The binder covers one face of a STAS domain-containing protein, where a short helix offers proline, leucine and alanine side chains beside a glutamate. The surrounding loops add exposed backbone, small polar residues and further acidic groups.

Target sequence: MASGVGVAVVTSQPRSHLWLIEVAGAMGRKIPKSVRHATREALHHHTGPIAFALPEVTACRTTLAEHLLAVHKQRPVVLIAPSPAVLEAIAATDQGIAHLPTFSDLPAALAS

Starting binder, an 81-residue minibinder: MSDAEERRRLPRLLREAWRRMREAARRGDVEALERVIERLREAAPRFSERRARAINLMIRNVEAALRRVRERARRRRRRRR

Backbone model:
Amino acid sequence: MASGVGVAVVTSQPRSHLWLIEVAGAMGRKIPKSVRHATREALHHHTGPIAFALPEVTACRTTLAEHLLAVHKQRPVVLIAPSPAVLEAIAATDQGIAHLPTFSDLPAALAS
Amino acid sequence: MSDAEERRRLPRLLREAWRRMREAARRGDVEALERVIERLREAAPRFSERRARAINLMIRNVEAALRRVRERARRRRRRRR
């Protein structure tokens, strides 16, 4: 139950020209409902880039990388401070997610 | 290096680099941040292309932390007389 019990704390809101989704906590193979809901909200309400801030993701699977790529097909996606767990998930996939623009913090992403 | 060895080594490398980066940035330690970057650069060629790309993303994180530390130090010197 570790994936469901450590449910990510998700914030989702516009920030300047970006829609910012912040995710914290642990997830397993299934993308938590909170993350999926925040993503649908962003896609529905925002036509510009979506930023995922992931420094506090403590555990995840390759399905997170797949989720980010699926969003990227619809809006430009940028990553902010992907944690080691996220980077591990990226490395476990043989996909182009490692080429997404990546920034160390929100101010850097906003200035891009 | 074999794929199995890379799978075992990459998580250790990334977690240690992250820990060192956060600690060094907190205390403003430029030299420690530079050492983390150098260690990551040395490691990357030993990994497959996709894993080396993950290491390069970590390098970018550490480089950004280094820039922030250097900028804070410059601003502090200018505010002091």

All structures and binding effects described here come from prediction rather than measurement.

At the start, the binder's first helix lays Pro11, Leu14, Arg15 and Trp18 against the target, mostly around its Pro84, Leu87 and Glu88. The third helix brings Leu57 and Met58 to that same leucine, with arginines reaching outward on either side. Each round mutates the best design so far and is compared with it.

## Round 1: position 14

We assess arginine in place of the binder's Leu14, and the predicted verdict is a large loss. The leucine rests on the target's Pro84 and Leu87, whereas the variant cannot be placed reliably. A charged group is probably costly on this nonpolar patch.

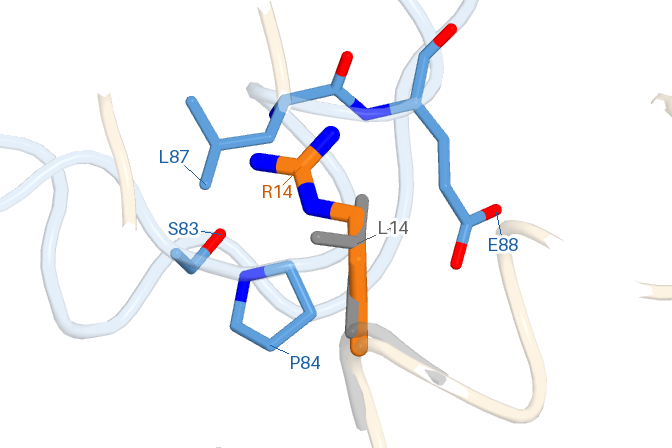
Arginine in place of Leu14, overlaid on the earlier pose, with the old side chain gray, the new one orange and target residues, including Pro84 and Leu87, blue. Dashes in these pictures mark polar contacts in a single prediction; some don't hold up in repeat predictions, and the text doesn't count them.

## Round 2: position 58

What lysine in place of the binder's Met58 produces is much weaker predicted binding. Methionine lies against the target's Leu87; with lysine, no dependable arrangement emerges. Both side chains are long and flexible, so the likely problem is lysine's charge, which needs water or a polar partner.

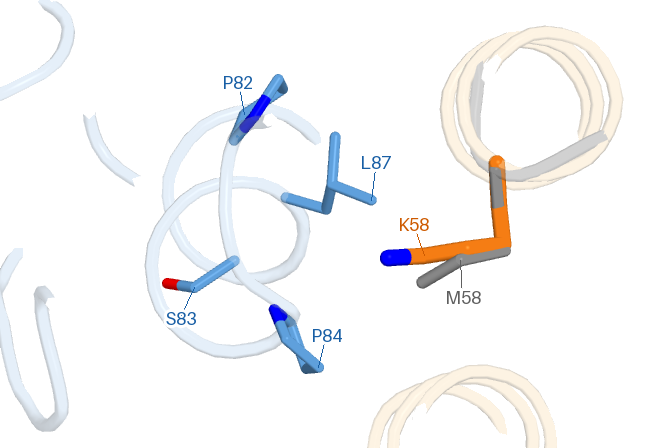
Lysine in place of Met58, overlaid on the earlier pose near target Pro84 and Leu87.

## Round 3: positions 22 and 50

With proline in place of the binder's Arg22 and aspartate in place of Arg50, predicted binding is far worse. Arg22 only grazes the target's Glu56, while Arg50 hydrogen-bonds to the backbone of its Ala92. The variant's placement is uncertain. Proline may disrupt the first helix, and aspartate cannot donate arginine's hydrogen bond, but we cannot separate the two effects.

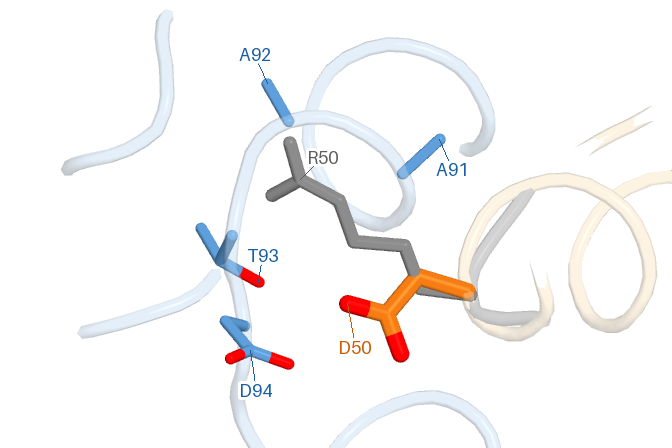
Aspartate in place of Arg50, overlaid on the earlier pose beside target Ala91 through Asp94.

## Round 4: positions 57 and 68

The variant with tyrosine in place of the binder's Leu57 and tryptophan in place of Arg68 is predicted to be severely impaired. Leu57 fits against the target's Leu87, Ala98 and Thr102, while Arg68 hydrogen-bonds to its Ser104 and pairs with Asp105. No trustworthy complex results. Crowding at 57, the missing charge at 68, or both could be responsible.

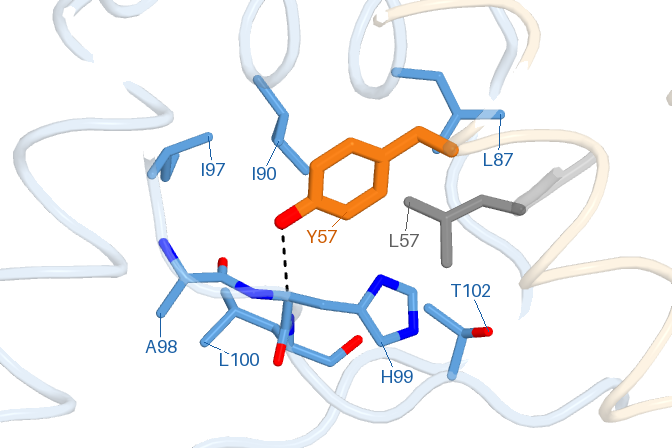
Tyrosine in place of Leu57, with target Leu87, Ala98 and Thr102.

## Round 5: position 14

For lysine in place of the binder's Leu14, the computed verdict is a large loss. Leucine's contacts with target Pro84 and Leu87 give way to an unresolved binding mode. As with arginine, a positive charge seems a poor substitute for hydrocarbon, even with the target's Glu88 nearby.

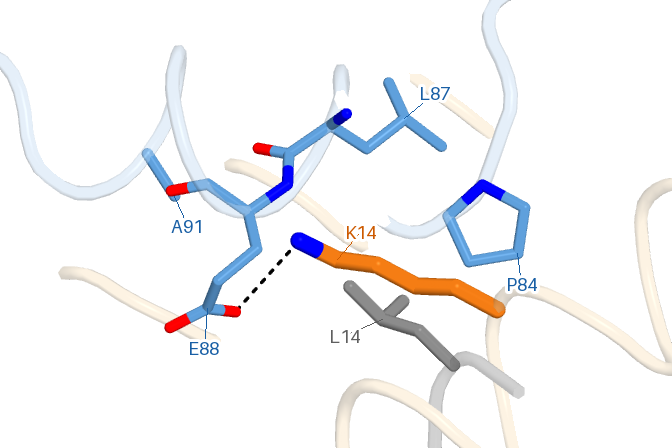
Lysine in place of Leu14, with target Pro84, Leu87 and Glu88.

## Round 6: position 46

Histidine in place of the binder's Arg46 produces tighter predicted binding, and this becomes the best design so far. Neither residue, on the second helix, keeps a steady hold on the target. Elsewhere, binder Arg50 gains a salt bridge to target Asp94, Met58 reaches Pro84, and Asn61 hydrogen-bonds to the backbone of Pro82. The benefit appears indirect, and the contacts do not show how it arises.

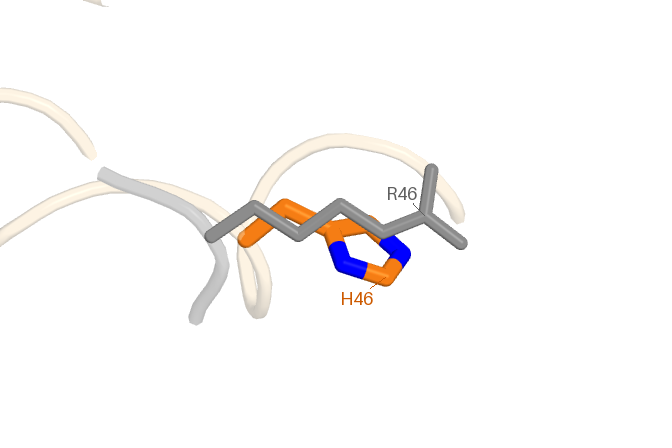
Histidine in place of Arg46, with no target residue close enough to draw.

## Round 7: position 61

With histidine in place of the binder's Asn61, modelled binding is far worse. The hydrogen bond to the target's Pro82 backbone gives way to packing on Thr102 and Ser104, and the binder shifts. Despite some new contacts, binder Arg15 loses its salt bridge to target Glu88, and Arg50 its hydrogen bond to the Ala91 backbone. In this setting, the ring seems to fit only at the expense of other interactions.

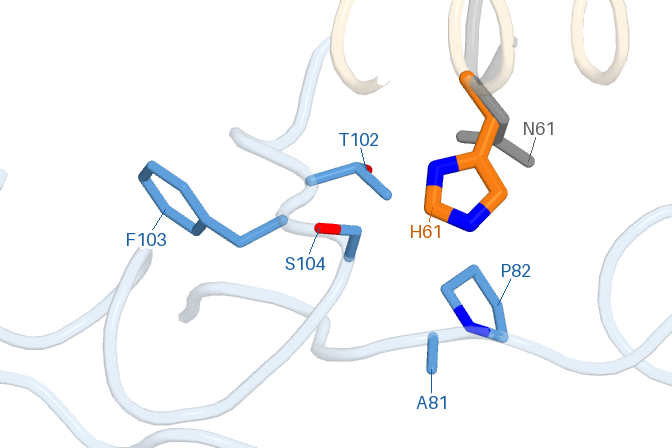
Histidine in place of Asn61 near target Pro82, Thr102 and Ser104, with the old binder overlaid on the new pose.

## Round 8: positions 51 and 64

The variant with phenylalanine in place of the binder's Arg51 and proline in place of Ala64 is predicted to be badly impaired. Arg51 brushes the target's Ala91 and Ala64 sits against its Ser104, but neither replacement keeps a steady contact. Proline lacks the backbone hydrogen that a helix needs, making it a plausible cause, though it is not tested alone.

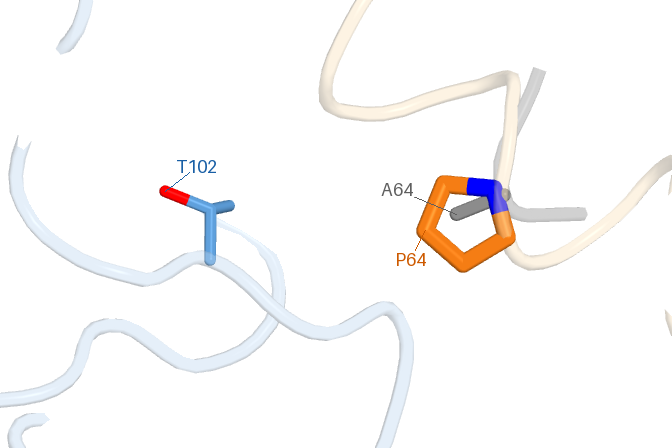
Proline in place of Ala64 near target Thr102, with the old binder overlaid on the new pose.

## Round 9: position 14

We assess tyrosine in place of the binder's Leu14, and the prediction is a large loss. Where leucine nestles against target Pro84 and Leu87, tyrosine leaves the binder without a convincing position. Charge cannot explain this result; the broad ring and its hydroxyl may simply fit poorly.

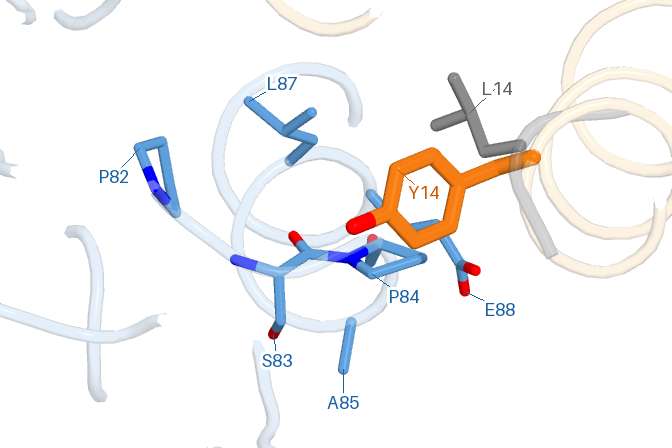
Tyrosine in place of Leu14, overlaid on the earlier pose near target Pro84 and Leu87.

## Round 10: positions 14 and 68

Asparagine in place of the binder's Leu14, together with glutamate in place of Arg68, produces essentially unaltered predicted binding. Asn14 only skims the target's Pro84 and Glu88. Arg68 makes little contact with target Asp105 in the best design so far, whereas Glu68 hydrogen-bonds to Ser104 and packs on it and Ala108, despite Asp105's like charge nearby.

The binder shifts, losing its Arg15 salt bridge to target Glu88 while its Arg53 gains one to Asp94. New contacts may offset the lost leucine packing, so asparagine alone need not be harmless. Neither mutation is kept.

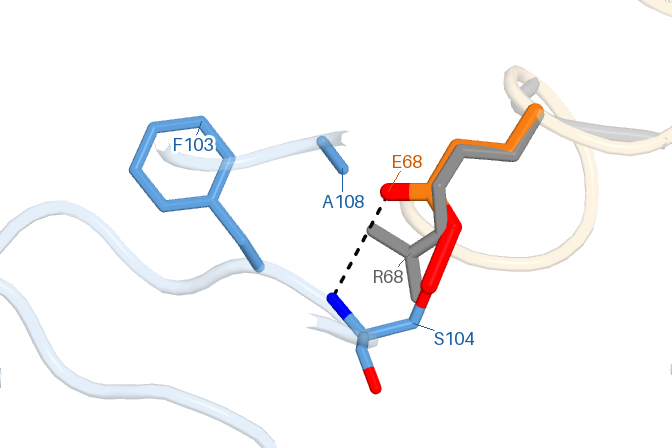
Glutamate in place of Arg68 near target Ser104 and Ala108, with the old binder overlaid on the new pose.

## Round 11: position 58

With leucine in place of the binder's Met58, predicted binding is worse. Methionine touches both Pro84 and Leu87 of the target, but leucine reaches only Leu87. The binder shifts, and its Arg15 and Arg50 lose their salt bridges. Taken with the lysine result, this suggests that the site favors reach as well as nonpolar character.

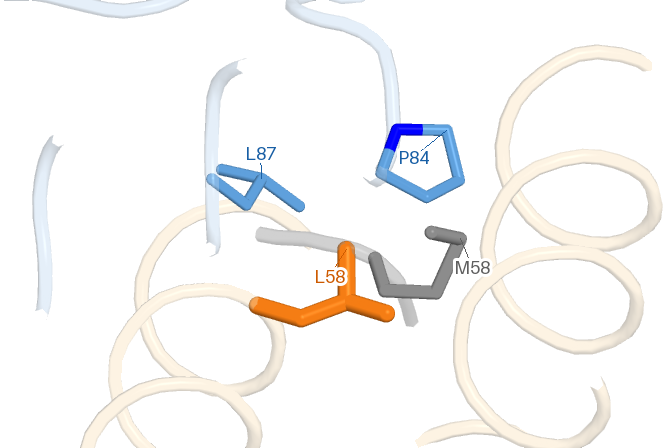
Leucine in place of Met58, with target Pro84 and Leu87.

## Round 12: position 57

The variant with phenylalanine in place of the binder's Leu57 is computed to be greatly impaired. Both residues lie against the target's Leu87 and Thr102, so the contacts do not explain the drop. A rigid ring may suit the space poorly, which would also fit the earlier variant containing tyrosine.

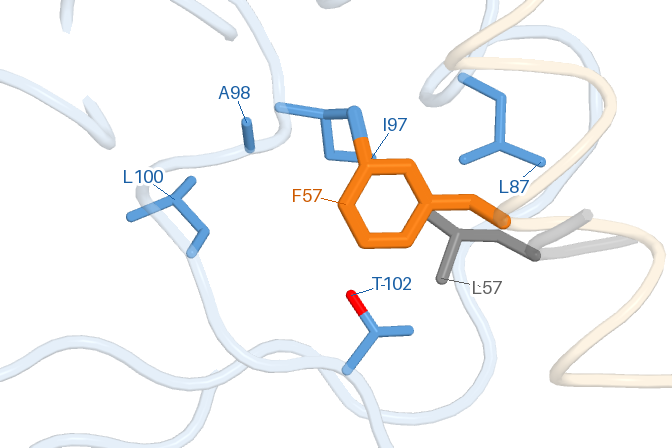
Phenylalanine in place of Leu57, with target Leu87, Ala98 and Thr102.

## Round 13: position 14

For arginine in place of the binder's Leu14, now alongside His46, the predicted verdict is a large loss. Leucine's packing on target Pro84 and Leu87 is again replaced by an uncertain placement. Whatever His46 contributes, it does not appear to make a charge acceptable here.

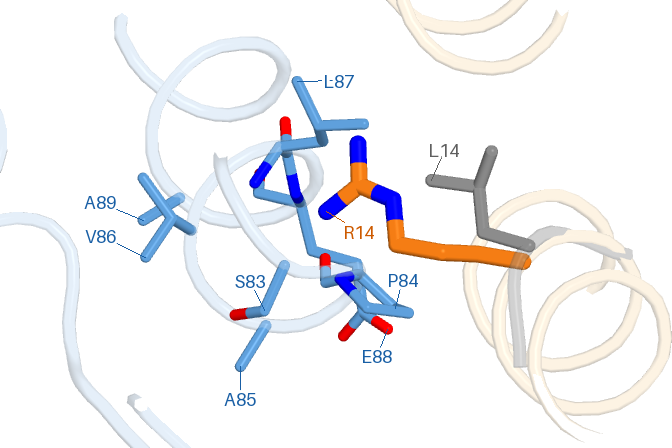
Arginine in place of Leu14, overlaid on the earlier pose beside target Ser83 through Ala89.

## Round 14: positions 53 and 64

What leucine in place of the binder's Arg53 and glutamate in place of Ala64 produce is weaker predicted binding. Arg53 lies along the target's Ala98 and His99 and hydrogen-bonds to the latter; the shorter leucine holds neither. Glu64 keeps alanine's contact with target Ser104 and adds a hydrogen bond, but approaches the negative Asp105. Lost reach and charge repulsion may both contribute.

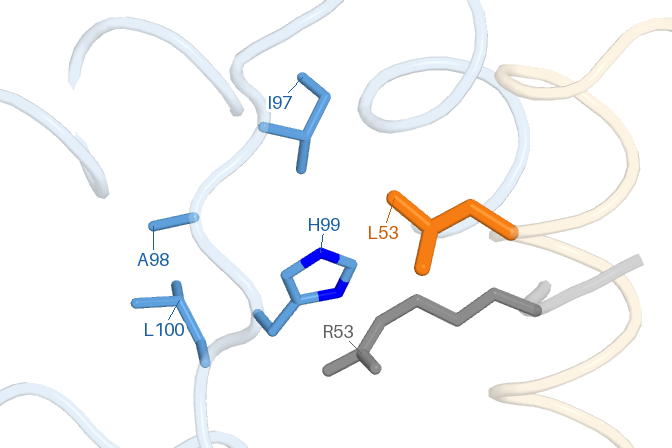
Leucine in place of Arg53, with target Ala98 and His99.

## Round 15: position 10

With phenylalanine in place of the binder's Leu10, predicted binding is better, and the mutation joins His46 in the best design so far. Leucine hardly reaches the target's Ala91, whereas the ring packs on both Ala91 and Glu88. Binder Arg50 also gains packing on target Asp94. The larger side chain probably fills spare room, and even a glutamate offers carbon atoms to lean on.

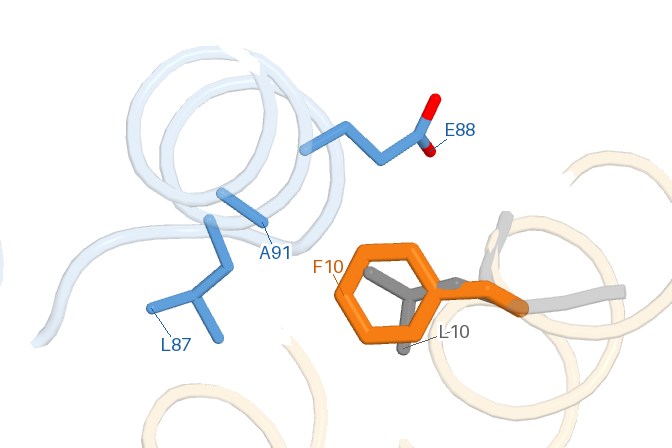
Phenylalanine in place of Leu10, with target Leu87, Glu88 and Ala91.

## Round 16: position 14

The variant with serine in place of the binder's Leu14 is predicted to be severely impaired. Serine scarcely touches the target's Pro84 and Leu87, which leucine covers. The binder shifts: its Phe10 and Pro11 move onto Pro84, giving up Ala91 and Glu88 respectively, and its Arg15 salt bridge breaks. A small polar residue apparently cannot hold the helix in the same position.

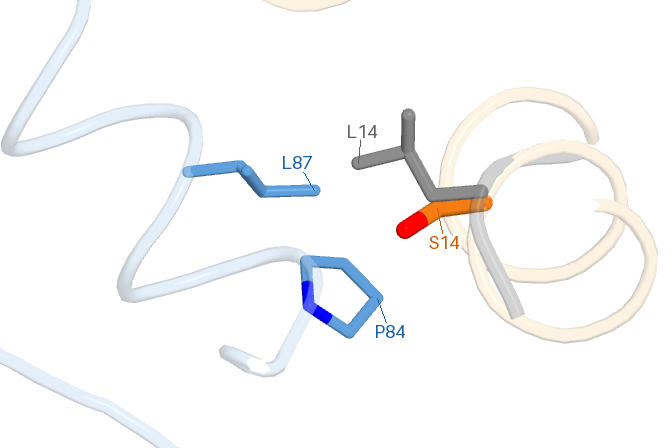
Serine in place of Leu14 near target Pro84 and Leu87, with the old binder overlaid on the new pose.

## Round 17: position 11

We assess methionine in place of the binder's Pro11, and the computed verdict is a loss. Methionine keeps proline's contact with target Glu88 and extends to Pro84. Meanwhile, Glu88 changes its salt-bridge partner from binder Arg15 to Arg7. That exchange may outweigh the extra packing.

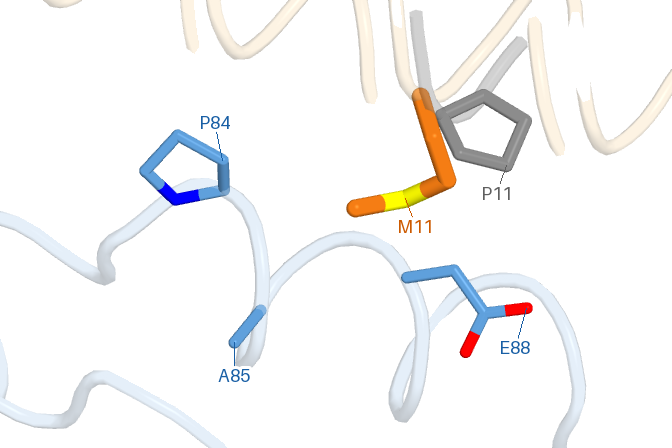
Methionine in place of Pro11, with target Pro84, Ala85 and Glu88.

## Round 18: positions 11 and 61

Lysine in place of the binder's Pro11, together with histidine in place of Asn61, produces tighter predicted binding, and both are carried forward. Lysine packs on the target's Glu88 as proline does, and may add charge attraction, though no salt bridge appears. His61 exchanges the hydrogen bond to target Pro82 for packing on Ala81 and Ser104.

Recall that His61 fares much worse in round 7, where it touches Thr102 rather than Ala81. Phe10 and Lys11 are now present, so context seems to matter, and neither new mutation can take sole credit.

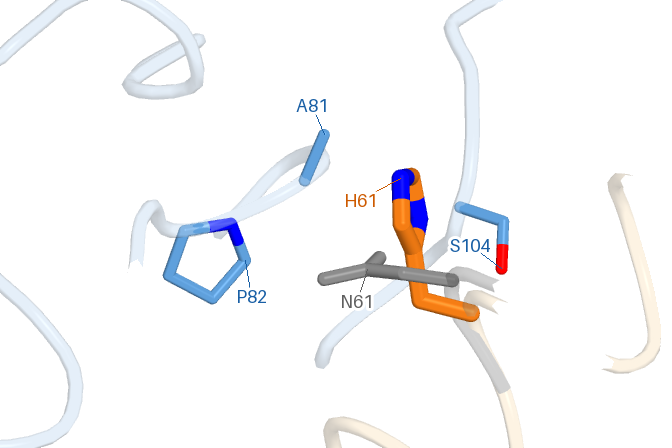
Histidine in place of Asn61, with target Ala81, Pro82 and Ser104.

## Round 19: positions 18 and 68

With aspartate in place of both the binder's Trp18 and its Arg68, predicted binding is far worse. Tryptophan spans the target's Pro55, Ser83 and Pro84, while Asp18 touches only Pro84. Asp68 loses arginine's salt bridge to target Asp105. Binder Arg22 gains a hydrogen bond to the Pro55 backbone, apparently too little compensation for the combined losses.

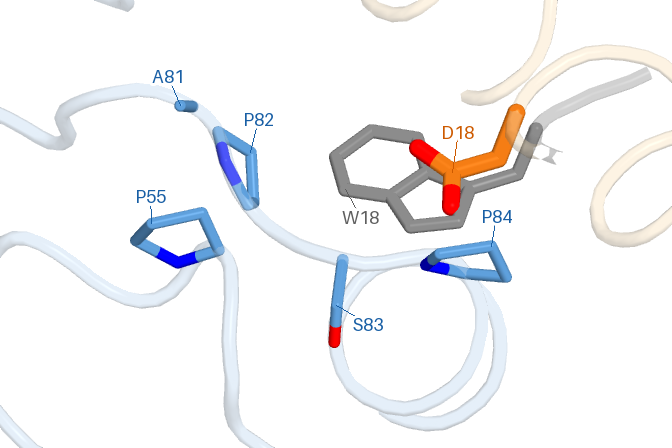
Aspartate in place of Trp18, with target Pro55, Ser83 and Pro84.

## What the target asks of a binder

The best design overall comes from round 18 and carries Phe10, Lys11, His46 and His61. Its interface is modelled with confidence, and it is predicted to bind far better than the starting design.

Final sequence: MSDAEERRRFKRLLREAWRRMREAARRGDVEALERVIERLREAAPHFSERRARAINLMIRHVEAALRRVRERARRRRRRRR

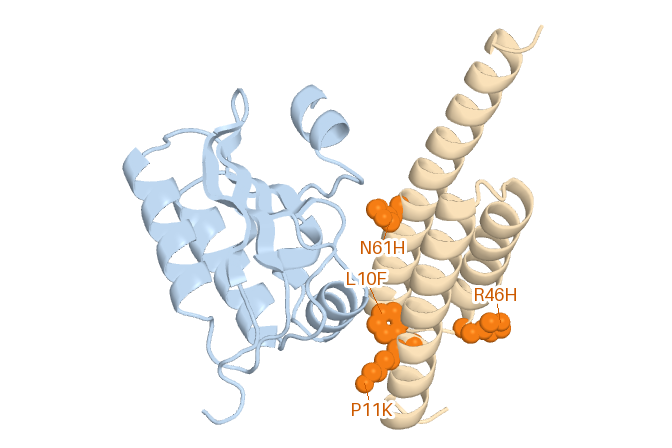
The final complex, with the target pale blue, the binder pale orange and side chains that differ from the start as orange spheres.

The predictions favor a closely fitted nonpolar core over the target's Pro84 and Leu87, with leucine at binder positions 14 and 57 and methionine at 58. Rings suit the flanks: Phe10 covers target Glu88 and Ala91, and Trp18, changed only as part of a pair, spans Pro55 to Pro84.

Around that core, the favored design meets the target's acids with arginines. Binder Arg15 pairs with Glu88, Arg22 with Glu56 and Arg68 with Asp105, while Arg50 and Arg60 hydrogen-bond to target backbone. The Arg15 bridge disappears in several weaker variants, though round 10 breaks even without it. Lys11 and His61 are supported only together, and His46 appears to help indirectly.

The predictions argue against positive charges at 14 or 58, aromatic rings at 14 or 57, serine at 14 and the shorter leucine at 58. More tentatively, since the evidence comes from paired mutations, they discourage new prolines within the helices and replacing Trp18 or Arg50 with aspartate.